# Shaping a minibinder against a UspA domain

The target was a UspA domain-containing protein from Alphaproteobacteria, and the sequence used may represent one domain of it. Its binding site centred on a largely hydrophobic β-strand, bordered by loops and helices, with a cluster of basic residues to one side.

Target sequence: MISTDEYKRKFLVVIDESKEADRAITFAANRVKRTGGTVVLLSVIDSQDFTQFLGVEEVMRAEAREEAERLLDTKRARIGQIGEGIRTETVIREGDLVSEIERLVAEDAGIAILVIAAAGGKEGPGPLVSSFATRAGQAALPVIVTIIPGTMTDEQIVAVT

Starting binder, 69 residues: SEEERLAEAIRAAQDALDARIEENGRPKGPVLVLLVFSEPKGYIYVFDEDGIHIFDIDGREITEEEANQ

The two are predicted to dock like this:
Amino acid sequence: MISTDEYKRKFLVVIDESKEADRAITFAANRVKRTGGTVVLLSVIDSQDFTQFLGVEEVMRAEAREEAERLLDTKRARIGQIGEGIRTETVIREGDLVSEIERLVAEDAGIAILVIAAAGGKEGPGPLVSSFATRAGQAALPVIVTIIPGTMTDEQIVAVT
Amino acid sequence: SEEERLAEAIRAAQDALDARIEENGRPKGPVLVLLVFSEPKGYIYVFDEDGIHIFDIDGREITEEEANQ
């Protein structure tokens, strides 16, 4: 019996407005386009931005979620431009970025690959690369961590996916 | 060209890892794949429980000394 809901491996990508995150999204989408699977788009809202004042925290949280939803919609539309039928899932979390990634991976055994694009420049490759490319970070996450240059063009991404 | 060969090696390495996941599930330990798309040379670094595996643009495994030359 062949299941029509057969799911393949999921590619986790953390979204924000950076050029690097866009490269990782484009990489994962092109990879899924060629080989199947699902792109999981994760937005993590920094909970440290919320206050404990009555009513203000609720408004700030609602606005942050609305903005995350708008960003996710934009990225989903971009994936649709890359190809028809690319499966996507969207997740919004509140908390510490690295902790929420680890928690999501632990919760969803289908997540097998984390794609990160490294930022260039003197400030280093970015917090995600720093956290997950080190030996300590590697021991904490039972997935393939794929790191690509944040400067890759669309043509370069297509060529390697 | 060298770029085309590197791209083929990168796709082949990813395909091999995907096949291992399909057969065995997620890795037991961490696996880091670092795609270096650099001049003058491109390399594929795979870090797993057995250590560091470096592949050149032809898909041939090389040593750290060879990669650092």

The binder met this site with its first helix, its first strand and the loops at either end of that strand. Each design below changed binder residues in the best design so far and was compared with it. All structures and effects on binding were computed, and none was tested by experiment.

## The first strand and its neighbours

L35P was predicted to make the binder neither tighter nor looser than the starting design. Binder Leu35, just beyond the strand, had rested against target Phe27 and formed a backbone hydrogen bond with target Ile147. Proline, which has no amide hydrogen, lost both contacts and lay against target Thr146 instead. Binder Leu34 also reached target Pro149, while binder Ile21 left target Ile113. These exchanges may have cancelled out, and the change was not kept.

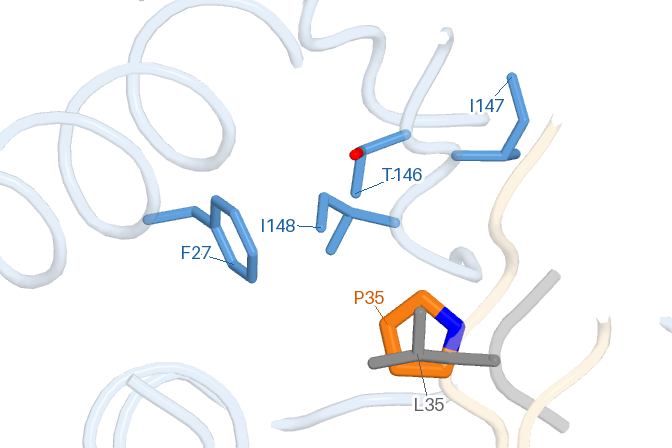
L35P beside target Phe27, Thr146 and Ile147, with the old side chain in gray, the new one in orange and target residues in blue. Here and below, any dashes link polar atoms that lie close in one sampled model; the text follows the consensus of the predictions, so the two can differ.

The complex with the binder bearing A7S/R26K was predicted to be looser than with the starting design. Binder Ala7, in the helix, had touched target Ala159. In the loop before the strand, binder Arg26 had lain against target Ala109 and Ala112 and hydrogen-bonded to the backbone of target Val105 and Ile111. Lysine offers fewer hydrogen-bonding directions than arginine, but the variant could not be placed reliably, and neither change could be blamed alone.

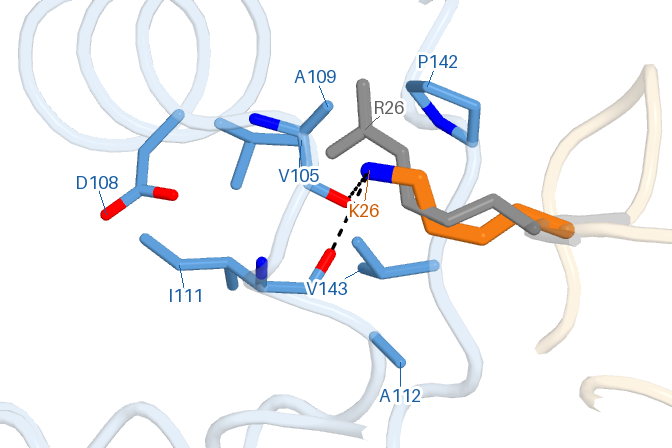
R26K with target Val105, Ala109, Ile111 and Ala112.

L35A was a predicted loss for binding. No dependable model of the complex emerged, but a methyl group at binder position 35 probably could not replace either leucine's contact with target Phe27 or the alternative packing that proline had found.

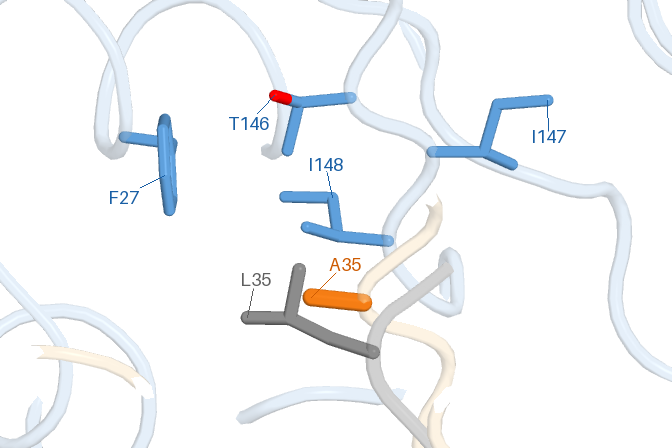
L35A near target Phe27, Thr146, Ile147 and Ile148.

The V31Y variant was expected to bind about as well as the starting design. In the binder's strand, tyrosine preserved valine's contact with target Ile144 but lost its backbone hydrogen bond with target Val145, and binder Pro27 moved off target Pro142. The contacts did not explain why these losses were tolerated. Valine was retained.

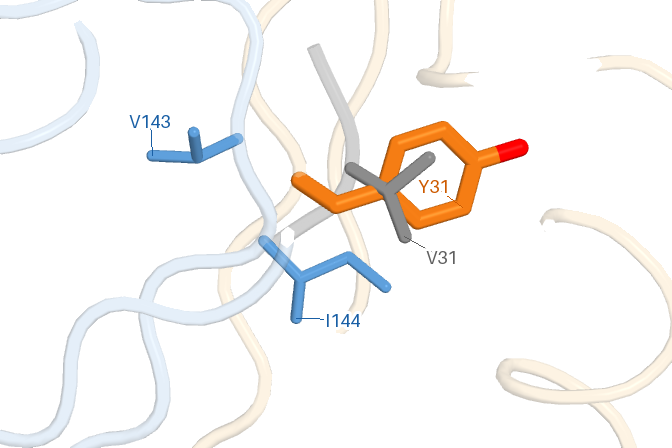
V31Y beside target Val143 and Ile144.

## The charged residues of the helix

Relative to the starting design, E22D made the modelled interaction weaker. Binder Glu22 had formed a salt bridge with target Arg9. Aspartate carries the same charge on a side chain one methylene shorter, so reach may have mattered, although the variant's position was too uncertain to confirm this.

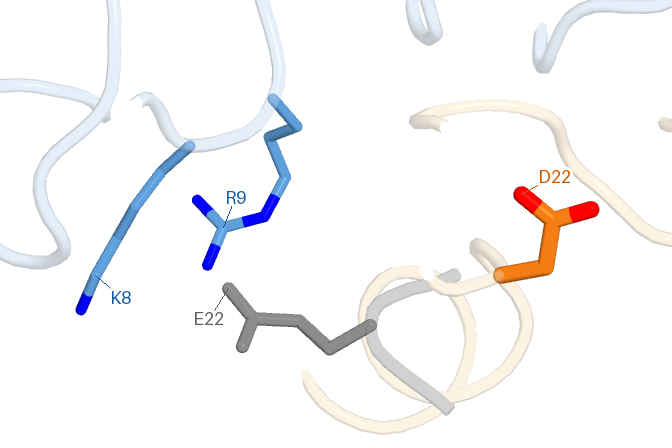
E22D, laid onto the earlier design's pose, with target Lys8 and Arg9.

R11W made the binder engage the target worse in the prediction. Binder Arg11 had hydrogen-bonded to the backbone of target Ala159 while lying along target Val160 and Thr161. The variant gave no trustworthy bound structure, but a rigid indole plausibly could not reproduce that combination of flexible stem and polar tip.

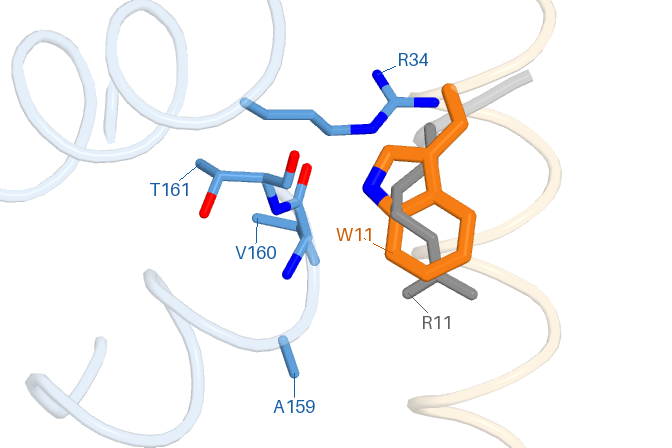
R11W with target Arg34, Ala159, Val160 and Thr161.

## The loops flanking the strand

L35D was predicted to give a looser binder than the starting design, which was still the best design so far. Its placement was unresolved. Aspartate would have put a charge where binder Leu35 had met target Phe27, and shedding water from a carboxylate beside a nonpolar surface is generally costly.

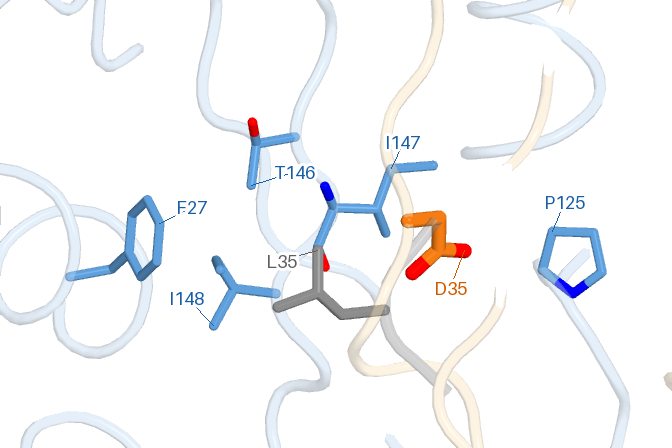
L35D near target Phe27, Pro125, Thr146 and Ile147.

With R26L, the computed complex was looser than that of the starting design. Leucine could in principle imitate the packing of binder Arg26 against target Ala109 and Ala112, but its side chain cannot donate hydrogen bonds. Its own contacts could not be established.

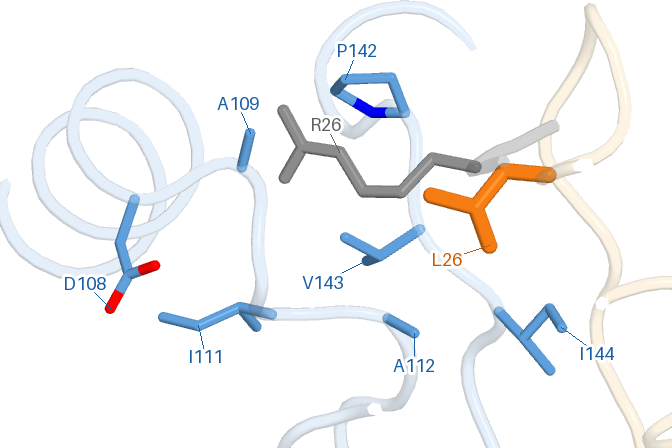
R26L with target Ala109, Ile111, Ala112 and Pro142.

R26E was a loss for predicted binding, and no well-defined arrangement was found. The backbone carbonyls of target Val105 and Ile111 had accepted hydrogen bonds from arginine. Glutamate would have offered them only more acceptors, while bringing a negative charge near target Asp108.

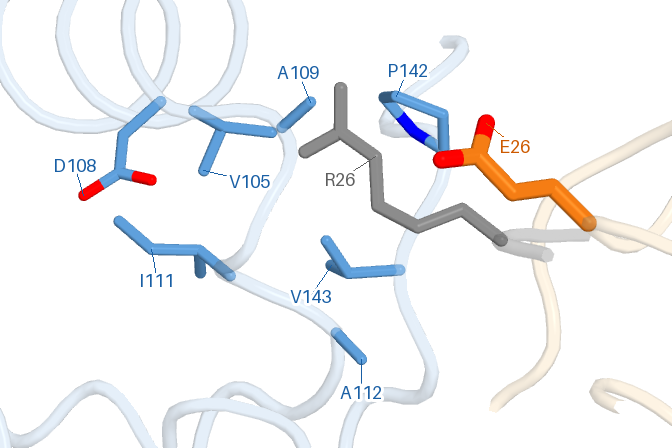
R26E with target Val105, Asp108, Ala109 and Ile111.

The R26M variant was expected to bind less tightly than the starting design. Its geometry also remained uncertain. Methionine has much of arginine's length and flexibility, so the result suggested that the guanidinium group itself mattered. The binder kept Arg26.

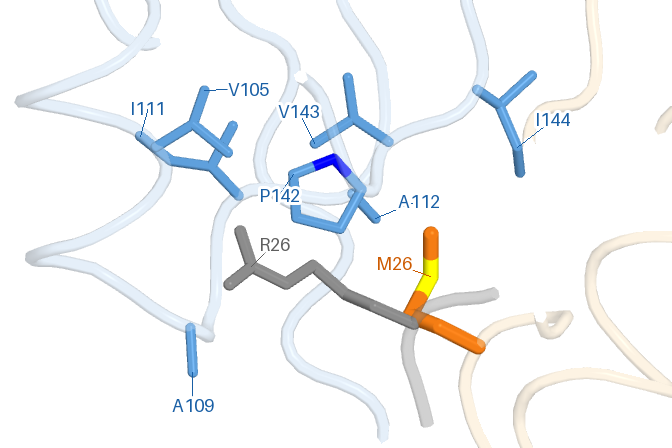
R26M with target Val105, Ala109, Ile111 and Ala112.

## The strand pairing and its surroundings

Relative to the starting design, P30W/I52Y made the predicted interaction neither stronger nor weaker. At the start of the binder's strand, tryptophan exchanged proline's contact with target Ala139 for contacts with target Ala136 and Gly137. Binder position 52, in the third strand, had no consistent contact with the target as either residue. One patch of packing had apparently replaced another, and neither change was carried forward.

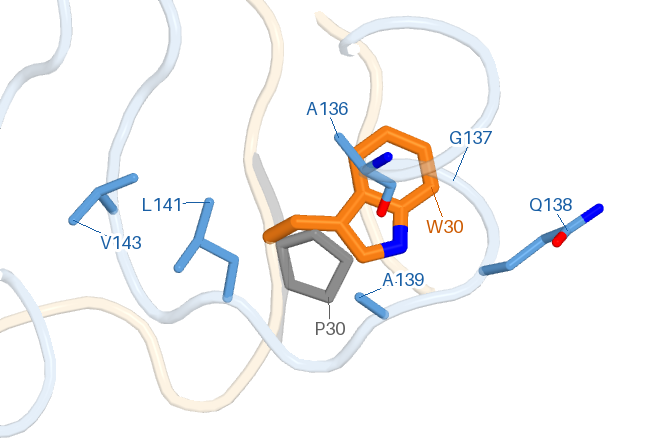
P30W beside target Ala136, Gly137, Gln138 and Ala139.

P30T made the binder hold the target better in the prediction. Where proline had only leaned on target Ala139, binder Thr30 formed backbone hydrogen bonds with target Gly137, Gln138 and Leu141, and its hydroxyl bonded to the backbone of the latter two. Tryptophan had also supplied an amide hydrogen without forming this network, so threonine's small, polar side chain probably contributed. This became the best design so far.

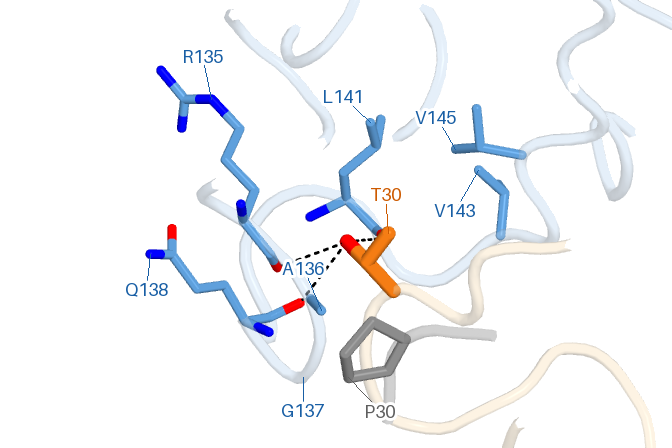
P30T beside target Gly137, Gln138 and Leu141.

I10A/V36D was predicted to give a tighter binder than P30T alone. In the helix, binder Ala10 still touched target Val160, as isoleucine had. Binder loop position 36 made no lasting target contact before or after, but its neighbour Phe37 gained one with target Val160. The smaller alanine may have made room for that ring, although the effects of the two changes could not be separated. Both were carried forward with P30T.

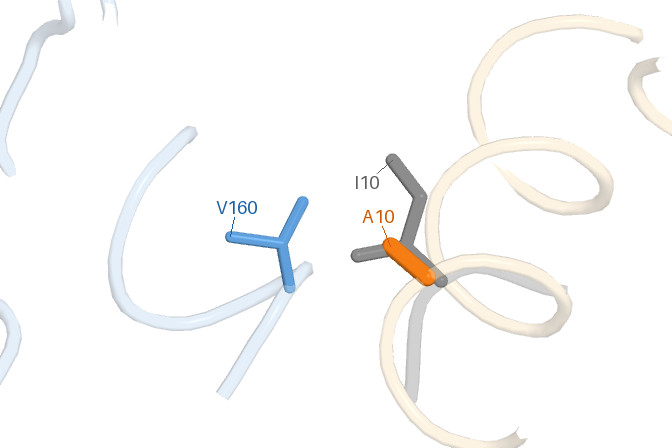
I10A beside target Val160.

The complex with the binder bearing R26F was predicted to be far looser than with the best design so far. In that design, binder Arg26 hydrogen-bonded to the backbone of target Asp108 as well as Val105 and Ile111. A phenyl ring could supply none of these bonds and may have fitted the site poorly, though no reliable structure was available to show it. The change was discarded.

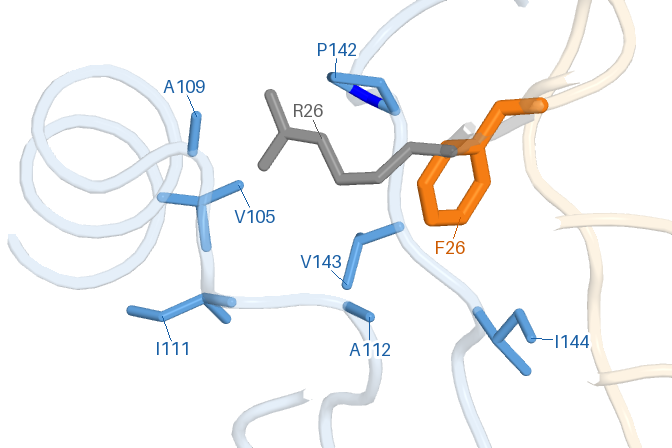
R26F with target Val105, Ala109, Ile111 and Ala112.

T30F was a computed loss for binding. Binder Thr30's hydrogen bonds to the target loop disappeared, and phenylalanine only grazed target Ala136, Val143 and Val145. Binder Val31 also lost a backbone hydrogen bond with target Val143, and binder Phe37 left target Pro149. As with tryptophan, aromatic bulk seemed no substitute for threonine's polar network, and threonine stayed.

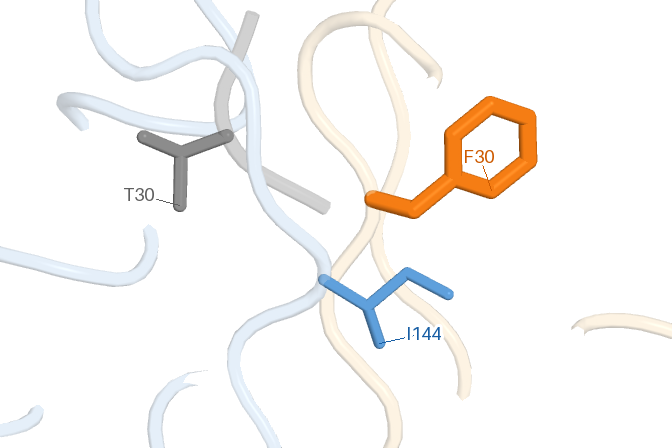
T30F with target Ile144, the old binder laid onto the new pose.

The L35P variant, now built on I10A/P30T/V36D, was expected to bind far more tightly than the best design so far. The binder shifted on the target, and its Pro35 met target Val160, giving up leucine's contacts with target Phe27, Ile147 and Ile148. Binder Glu3 gained a hydrogen bond to target Gln156, binder Gln14 reached target Phe27, and binder Arg26 bonded to the backbone of target Pro142. Meanwhile, binder Ile21 left target Ile113, and binder Pro27 left target Pro142 and Val143.

The strand pairing had slipped by one residue, so that binder Leu34 took over the former role of Leu35. Because L35P had been neutral in the starting design, its benefit apparently depended on one or more of the intervening changes. It was kept.

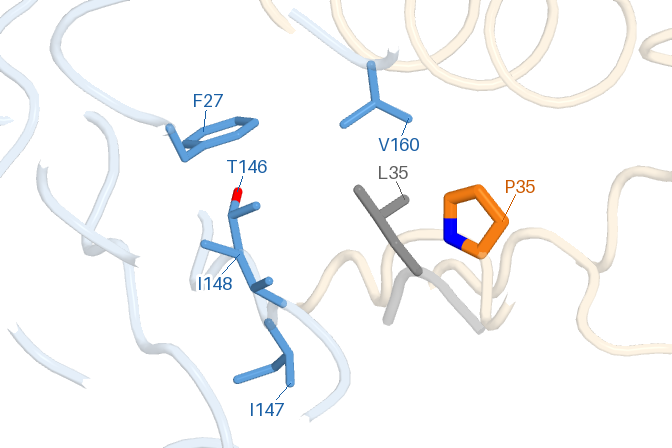
L35P with target Phe27, Ile147, Ile148 and Val160.

## The start of the helix

Relative to the best design so far, E3D left the modelled interaction about as strong. The shorter side chain lost binder Glu3's hydrogen bond and merely brushed target Gln156, while binder Val31 lost contact with target Ala133. These peripheral contacts probably contributed little. Glutamate was retained.

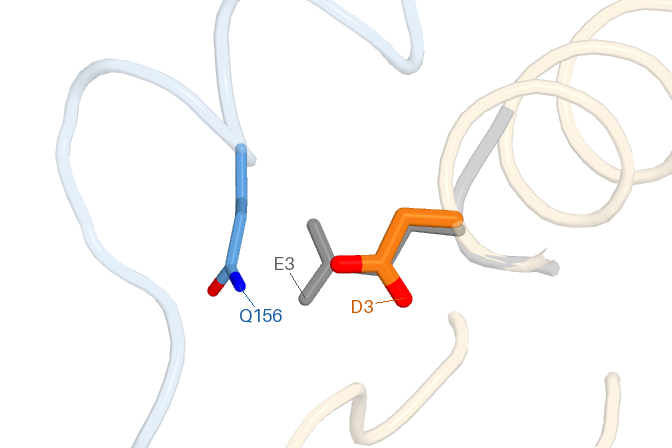
E3D beside target Gln156.

## The whole interface

The best design overall carried I10A/P30T/L35P/V36D. It was predicted to bind far better than the starting design, and its interface was modelled with confidence.

Final sequence: SEEERLAEAARAAQDALDARIEENGRPKGTVLVLPDFSEPKGYIYVFDEDGIHIFDIDGREITEEEANQ

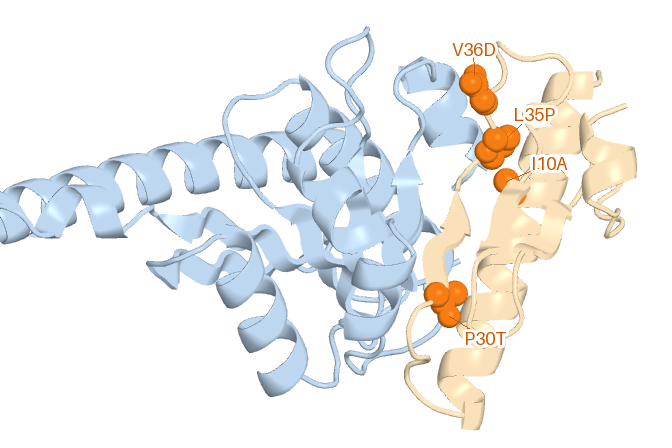
The whole final complex, with the target in pale blue, the binder in pale orange and side chains that differ from the start as orange spheres.

The predictions favored a binder that paired its strand with the target's and covered the hydrophobic surface alongside. Binder Thr30, Leu32 and Leu34 supplied the backbone pairing along target Val145 and Ile147, while binder Gly29 bonded to target Gln138 and Leu141. Nonpolar binder residues Ala10, Leu34, Pro35 and Phe37 gathered around target Val160, and binder Leu17 and Ile21 covered target Ile144. On the binder's helix, the acidic Asp15, Asp18 and Glu22 matched the target's basic cluster of Lys8, Arg9, Arg31 and Arg34.

At the binder positions varied, the models favored arginine at 11 and 26 to bond with the target backbone, glutamate's reach at 22, threonine at 30, and proline at 35 once the other retained changes were present. They argued against replacing either arginine, shortening Glu22, exchanging Thr30 for an aromatic residue, or placing alanine or aspartate at 35.